Engineer: The target is N-formylglutamate amidohydrolase from Candidatus Lokiarchaeota archaeon, possibly just one domain of it.

Target sequence: MNIVNIQDCFDYERGRIPLIFSVPHGGTYQFENIPDRTSGIYGVDKDTVRLAIDLMENINELFQLNSKDNRTPSYIISKIQRVKIDFNRKESEAFNIKSSLARDIYQYYHNKIHELISFNLDKFKRSLLIDIHGFDKANRPRGFRDVELVLGTNNLETMFKDKISKQDRDKNFRGKIVKKFNELNIPIAPGHPRRREYVLTGGYIVQKYGASRITNSQAIQIEFSDTIRLYDEDLREKTLNSLAHLFFEESNLEQ

Our 63-residue starting minibinder: SYSDWNPDDFIDRAEELAEQGDLGGLDRLRVAFRAFAAANGIPDETVRRVLANFDDAADDDDR

The predicted pose of the binder on its target:
């Protein structure tokens, strides 16, 4: 009788560029021997796993086109339903505390992210963690406009080690995304490249692994609307192609 | 009337008032936004984060 092999809970790969993709909430696998969580959010971010894979494939295609070289990001993708383990929470809130197996699985995910960051810092002298999530437009607070993308950096604390002046707040990867999506007329939050984040600001993963905690390690949470993930193939393709170009350019920055 | 506004409209207006040097208008806008937030059930933490953008608009480190 085999106990669950922790490695089988994840799709994991060390890549060849300083990008790391984390996909914590797209999994649908339910382990019977892990108890459900008793509080918090349980919903699956539908199609975030396929979306992240498509995005990473688009990035690799740009490397193949421009340098005839196969270069992929690193990634860790959870197969486990959020109701069992929520990797985007501190350990005391992430799983049913009675389950040592859930704790070991939780720790494996975070240890692998730390290992990938350490490898990137050694190899490339920098690292960018992209935490891929989804939101449903119906769940935005009343009074806020519709958007297709939400970015979270804890108001740039995951992008810069120190506080940054108001006039420089756009000079980073978050600012590049906002500017691109404004050019494309795809609604995004924050709606201005210098604006503070206010509905969603980024969760545990990006705050744990971002620049305020780890020198030269940047992190950004990207939340994709249900429209992009499930309902509008043209918007999805436009979004993923635009992001892939930005990630390709970001991967080629020299320190 | 603010009935058709969203928080980004409030931030845009705050930036406009700050450019005009209308600090009294800015203070009145903060009050109006808090009333808007209450009417829409916007959480207190989100209200603080939106109002931080008003504070940024009023920040005079370039003047």
């Amino acid at each position: 009788m085999n106990i669950v092999n922790i490695q089988d809970c994840f799709d994991y790969e060390r890549g060849r560029i300083p990008l790391i993709f984390s996909v914590p909430h797209g999994g649908t696998y339910q382990f019977e021997n892990i108890p459900d969580r008793t509080s918090g959010i349980y919903g699956v971010d539908k199609d975030t796993v396929r979306l992240a894979i498509d995005l990473m494939e688009n990035i690799n295609e740009l490397f193949q086109l421009n340098s005839k070289d196969n270069r992929t990001p690193s990634y860790i993708i959870s197969k486990i339903q959020r109701v069992k383990i929520d990797f985007n929470r501190k350990e005391s809130e992430a799983f049913n505390i009675k389950s040592s197996l859930a704790r070991d699985i939780y720790q494996y995910y975070h240890n692998k992210i730390h290992e990938l960051i350490s490898f990137n810092l050694d190899k490339f002298k920098r690292s960018l963690l992209i935490d891929i999530h989804g939101f449903d437009k119906a769940n935005r607070p009343r009074g806020f406009r519709d958007v297709e993308l939400v970015l979270g950096t804890n108001n740039l604390e995951t992008m810069f080690k120190d506080k940054i002046s108001k006039q420089d707040r756009d000079k980073n990867f978050r600012g590049k995304i906002v500017k691109k999506f404004n050019e494309l007329n795809i609604p995004i939050a924050p709606g201005h490249p210098r604006r503070r984040e206010y509905v969603l600001t980024g969760g545990y993963i990006v705050q744990k692994y971002g620049a305020s905690r780890i020198t030269n390690s940047q992190a950004i949470q990207i939340e994709f609307s249900d429209t992009i993930r499930l309902y509008d193939e043209d918007l999805r393709e436009k979004t993923l192609n635009s992001l892939a170009h930005l990630f390709f350019e970001e991967s080629n920055l020299e320190q | 009337s603010y009935s058709d506004w969203n928080p980004d409209d409030f931030i845009d207006r705050a930036e406009e008032l700050a450019e005009q040097g209308d600090l009294g208008g800015l203070d009145r806008l903060r009050v109006a936004f808090r009333a808007f937030a209450a009417a829409n059930g916007i959480p207190d933490e989100t209200v603080r984060r939106v109002l931080a953008n008003f504070d940024d608009a009023a920040d005079d480190d370039d003047r």

What is the site like?

Analyst: It is mostly loops, where the target's aromatic F144 and Y198 lie among positively charged R145, R195 and R196. The binder meets them mainly with helices 1 and 3. All structures and binding outcomes here are predictions, with no measurements behind them.

Engineer: Each mutant is built on the current lead, initially the starting design. What impact do the binder mutations D8M and I42Q have together?

Analyst: Predicted binding strength drops sharply, and no reliable pose emerges. In helix 1, D8 forms salt bridges with the target's R145 and R195 and a hydrogen bond to Y198. Loop residue I42 rests against the target's F144. Methionine removes the charge and glutamine makes a hydrophobic contact polar, so either could be responsible.

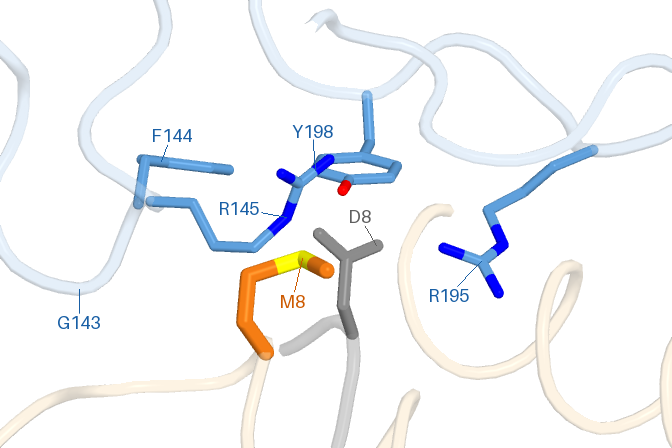
D8M near the target's G143, F144, R145, R195 and Y198, with the old side chain gray, the new one orange and target residues blue. Here and below, any dashes link polar atoms that lie close in one sampled model; the discussion ignores those that don't recur across predictions.

Engineer: Say we make I11T. Gain, loss or no real change?

Analyst: A large predicted loss, with no dependable placement on the target. I11, in helix 1, lies against the target's R195 and Y198. Smaller, more polar threonine probably covers them poorly.

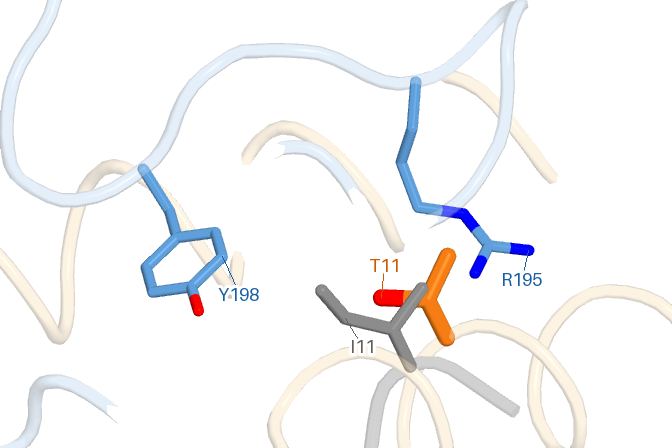
I11T beside the target's R195 and Y198.

Engineer: True or false: N53F and the current lead bind about equally?

Analyst: False; it is predicted to bind far worse, and its position is uncertain. N53, in helix 3, touches the target's R196 and hydrogen-bonds to its backbone. Phenylalanine cannot make that bond, and its ring may be too bulky here.

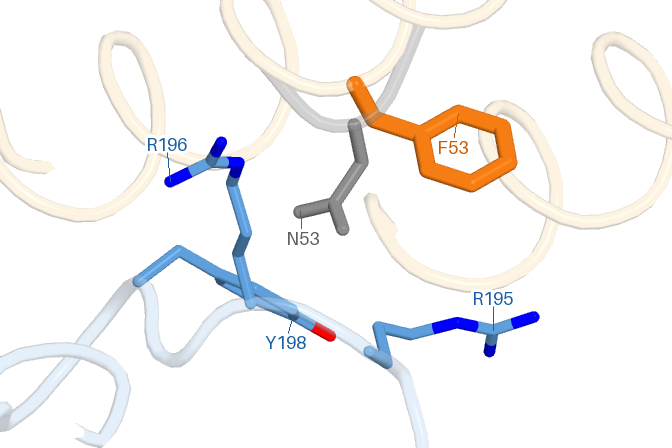
N53F laid onto the earlier design's pose, with the target's R195, R196 and Y198.

Engineer: How should I11S rank against the current lead?

Analyst: Far below it in predicted binding, without a trustworthy pose. Serine offers even less nonpolar surface than threonine, which suggests that the target's R195 and Y198 need a substantial hydrophobic neighbor.

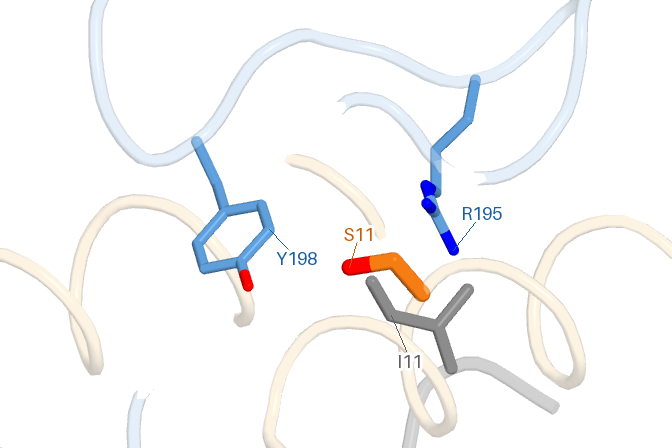
I11S next to the target's R195 and Y198.

Engineer: Is V50R expected to keep, gain or lose binding?

Analyst: It is likely to lose a great deal, and no convincing complex forms. V50, in helix 3, sits against the target's Y198. Arginine probably crowds that ring and brings positive charge to an already positive site.

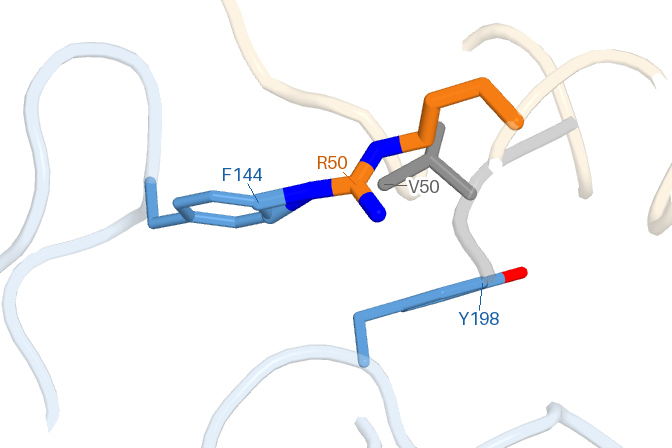
V50R with the target's F144 and Y198.

Engineer: What does D8W do to binding strength?

Analyst: The prediction is a steep decrease, with the pose unresolved. Tryptophan is bulky and cannot replace aspartate's salt bridges to the target's R145 and R195. Both substitutions here remove the charge, which points to a need for an acid, though this one could also clash.

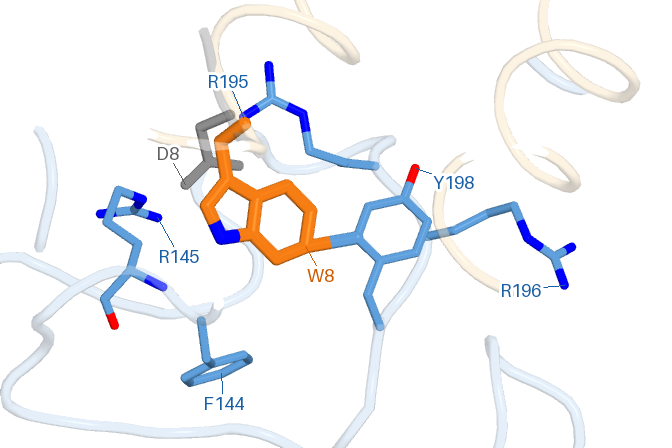
D8W among the target's F144, R145, R195, R196 and Y198.

Engineer: Suppose we introduce R49M. Gain, loss or neither?

Analyst: No real change is predicted, so R49 stays. In helix 3, it leans on the target's Y198 and T201, while methionine keeps only Y198. The binder's P7, I42 and T46 leave F144, but T46 reaches V199 and N40 gains a backbone hydrogen bond with R142. These shifts may offset each other, and the charge at 49 seems dispensable.

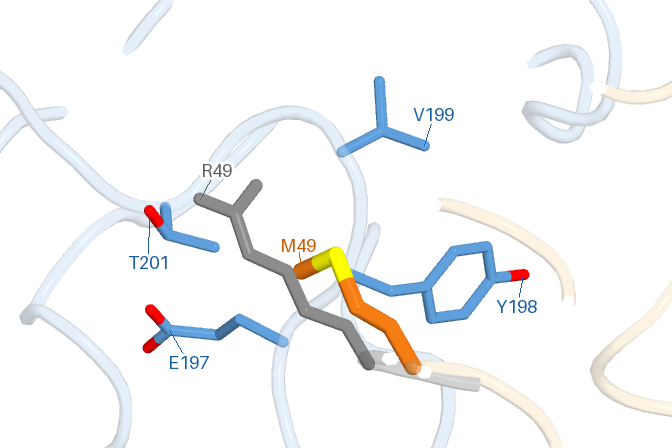
R49M alongside the target's E197, Y198, V199 and T201.

Engineer: My claim is that N53R binds about as well as the current lead. True or false?

Analyst: False; its predicted binding is much worse, with no credible pose. A long, positive side chain replaces asparagine beside the target's R196, so repulsion and crowding are both plausible.

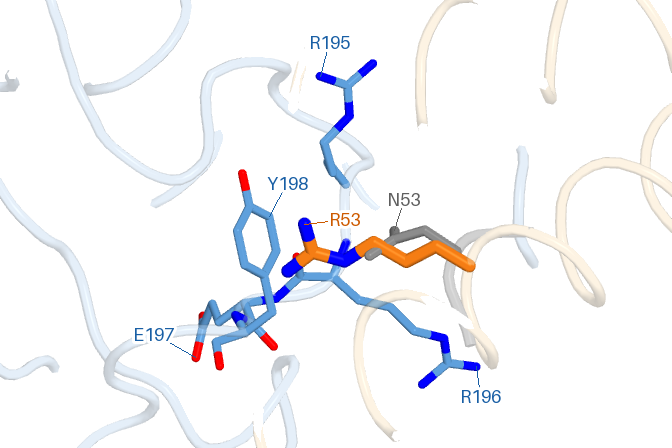
N53R overlaid on the earlier design's pose, with the target's R195, R196, E197 and Y198.

Engineer: Where does the mutant with P7L and T46V rank?

Analyst: Above the current lead in predicted binding, so it takes over. In helix 1, L7 keeps proline's contacts with the target's F144 and Y198 and adds a backbone-to-backbone hydrogen bond with G143. Unlike proline, leucine has a backbone NH to donate. In helix 3, V46 stays on F144, with a methyl replacing threonine's hydroxyl, which should suit an aromatic ring.

Elsewhere, the binder's R49 hydrogen-bonds to the Y198 backbone and D62 meets Q167, while I42 leaves F144. Neither mutation can be credited alone.

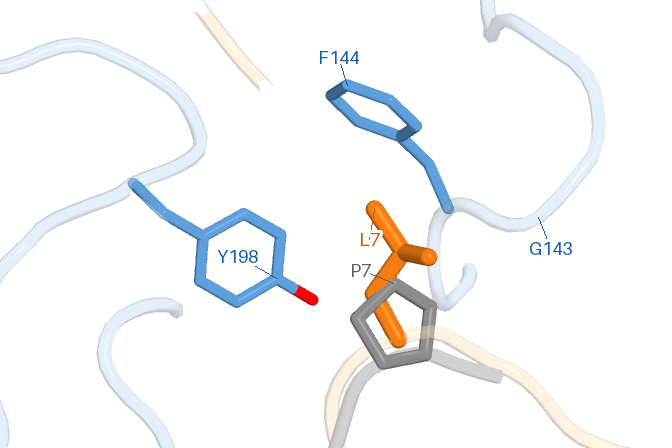
P7L with the target's G143, F144 and Y198.

Engineer: Should N6T keep, gain or lose binding?

Analyst: It is likely to keep it, and the current lead stays. The binder's N6, in a loop, only grazes the target's G143 and R145, whereas threonine settles against R145. L7 gains contact with G143, but D62 loses Q167 and its hydrogen bond to the K166 backbone, perhaps an even trade.

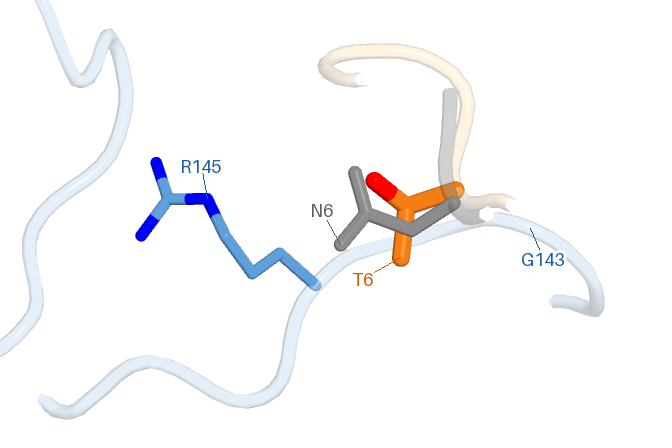
N6T near the target's G143 and R145.

Engineer: How does P43T affect binding strength?

Analyst: Predicted strength increases, making this the current lead. Neither side chain at this loop position touches the target consistently. The binder's L7 and F36 gain contact with G143, while D62 loses its bond to the K166 backbone. Removing proline may let the loop settle differently, but the contacts give no clear explanation.

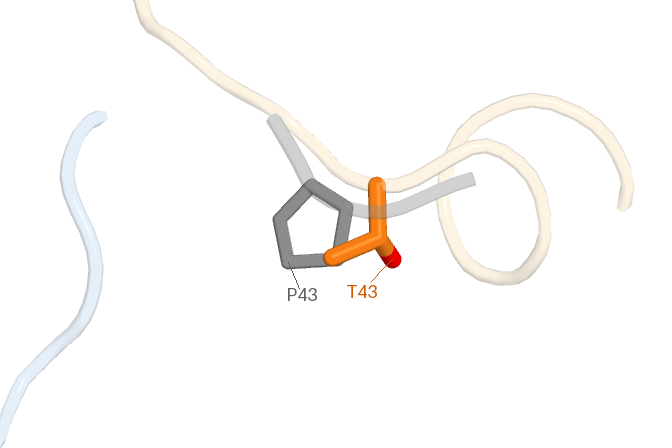
P43T, with no target residue close enough to be drawn.

Engineer: Say we put I11T into this lead. Gain, loss or no change?

Analyst: A predicted loss. Threonine still touches the target's R195 but loses isoleucine's contact with Y198. The binder's D8 also stops nestling against Y198, and R49 loses its hydrogen bond to that residue's backbone. I11 appears to help seat the tyrosine for its neighbors.

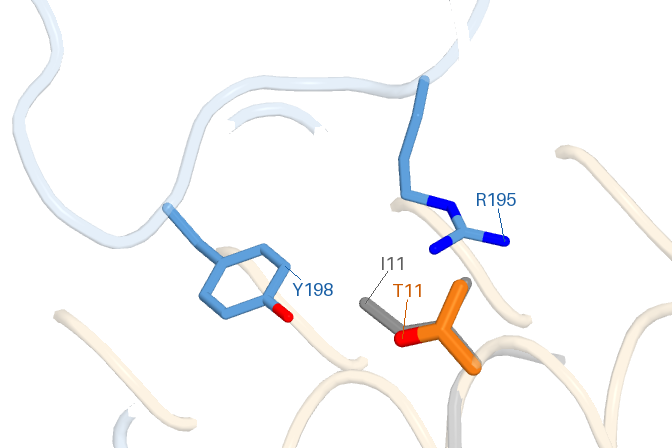
I11T with the target's R195 and Y198.

Engineer: Is it true that N53I and the current lead bind about equally?

Analyst: No; it is predicted to bind better and becomes the current lead. Isoleucine gives up the hydrogen bond to the target's R196 backbone but lies against R195, R196 and Y198. That seems to outweigh the binder's L7 losing G143 side contact and D56 losing its salt bridge to R196. A compact hydrophobic group may fit where phenylalanine and arginine do not, although those mutations are on the starting design.

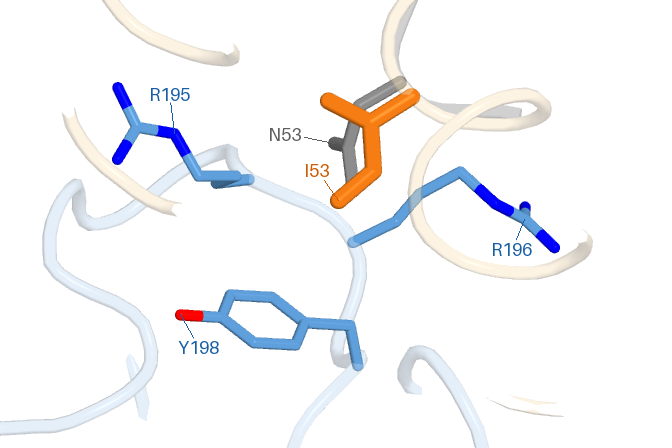
N53I laid out with the target's R195, R196 and Y198.

Engineer: With I53 in place, how does I11T rank?

Analyst: Below the current lead, by prediction. Threonine touches and hydrogen-bonds to the target's R195, but loses Y198. The binder's D8 gains a backbone hydrogen bond with Y198 and loses its salt bridge to R195. The new polar bonds apparently fail to compensate.

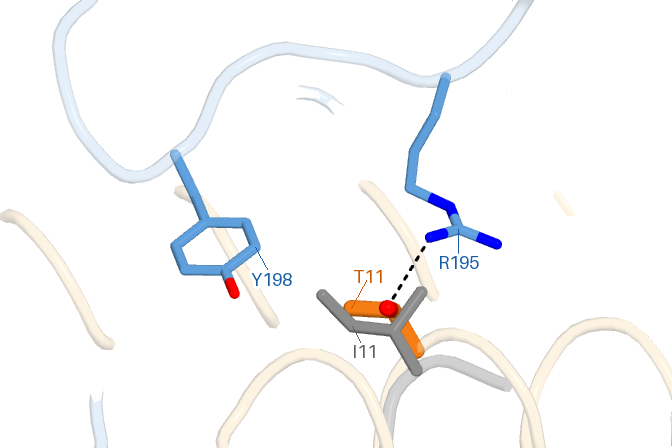
I11T beside the target's R195 and Y198.

Engineer: Would you expect L7F to keep, gain or lose binding?

Analyst: It is likely to lose binding. Phenylalanine retains leucine's backbone bond to the target's G143 and its contacts with F144 and Y198, and also presses on G143 and V199. The binder's S3 and I42 reach R142, and N6 meets G143. However, packing is lost between D8 and Y198, V46 and F144, and I53 and R195. The larger ring may push its neighbors off more valuable contacts.

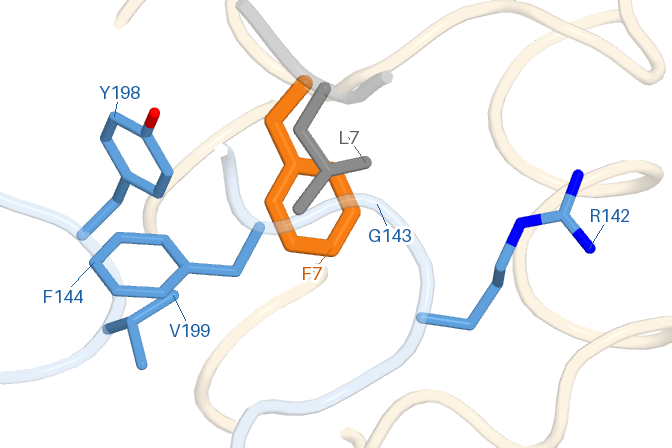
L7F among the target's R142, G143, F144, Y198 and V199.

Engineer: What is the impact of D56Q?

Analyst: Predicted binding strength falls greatly, leaving no reliable pose. D56, in helix 3, forms a salt bridge with the target's R169, makes a backbone hydrogen bond with K166 and touches R196. Glutamine is longer and neutral, and the missing charge is the likeliest cause in such basic surroundings.

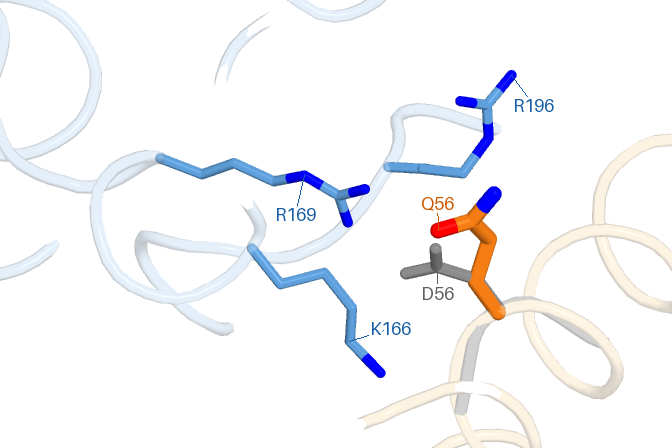
D56Q placed on the earlier design's pose, with the target's K166, R169 and R196.

Engineer: Say we combine N6T and I11T. Gain, loss or no real change?

Analyst: A large predicted loss. T6 touches the target's R145, as N6 does in this lead. T11 again hydrogen-bonds to R195 and loses Y198. The binder's D8 gains a backbone bond with Y198 but loses its packing there and its R195 salt bridge. I11T is harmful alone, though the contacts do not clearly explain why the pair fares so much worse.

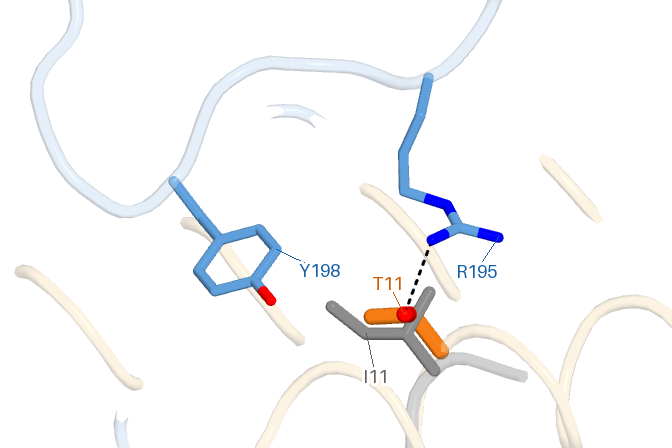
I11T in the double mutant, with the target's R195 and Y198.

Engineer: Which design comes out best overall?

Analyst: The one carrying P7L, P43T, T46V and N53I. It is predicted to bind far better than the start, with a confidently modelled interface.

Its sequence: SYSDWNLDDFIDRAEELAEQGDLGGLDRLRVAFRAFAAANGITDEVVRRVLAIFDDAADDDDR

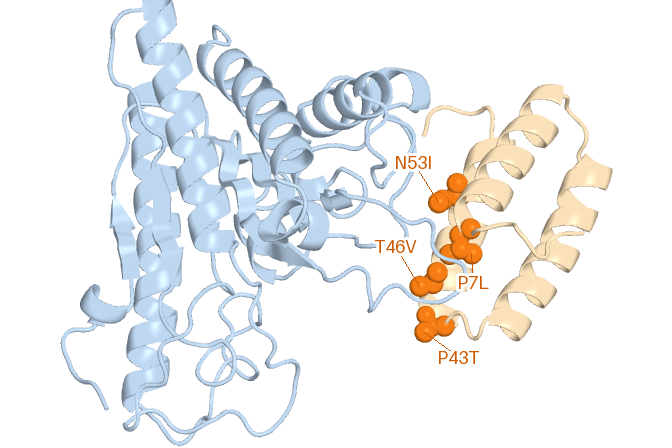
The whole final complex, with the target pale blue, the binder pale orange and side chains that differ from the start as orange spheres.

Engineer: So what does this target want from a binder?

Analyst: The predictions favor moderately sized hydrophobic side chains around the target's F144 and Y198: the binder's L7, I11, V46, V50 and I53, with L7 and V46 supported as a pair. Around these, they favor acids facing the target's arginines, with D8 at R145 and R195, and D56 at R169. D12 and E15 also pair with R195, though no mutant tests them. Threonine is preferred to proline at 43, away from the interface, while 6 and 49 tolerate some change.

The predictions argue against neutralizing the binder's D8 or D56, putting a small polar residue at 11, placing arginine at 50 or 53, or using bulky aromatics at 7, 8 or 53.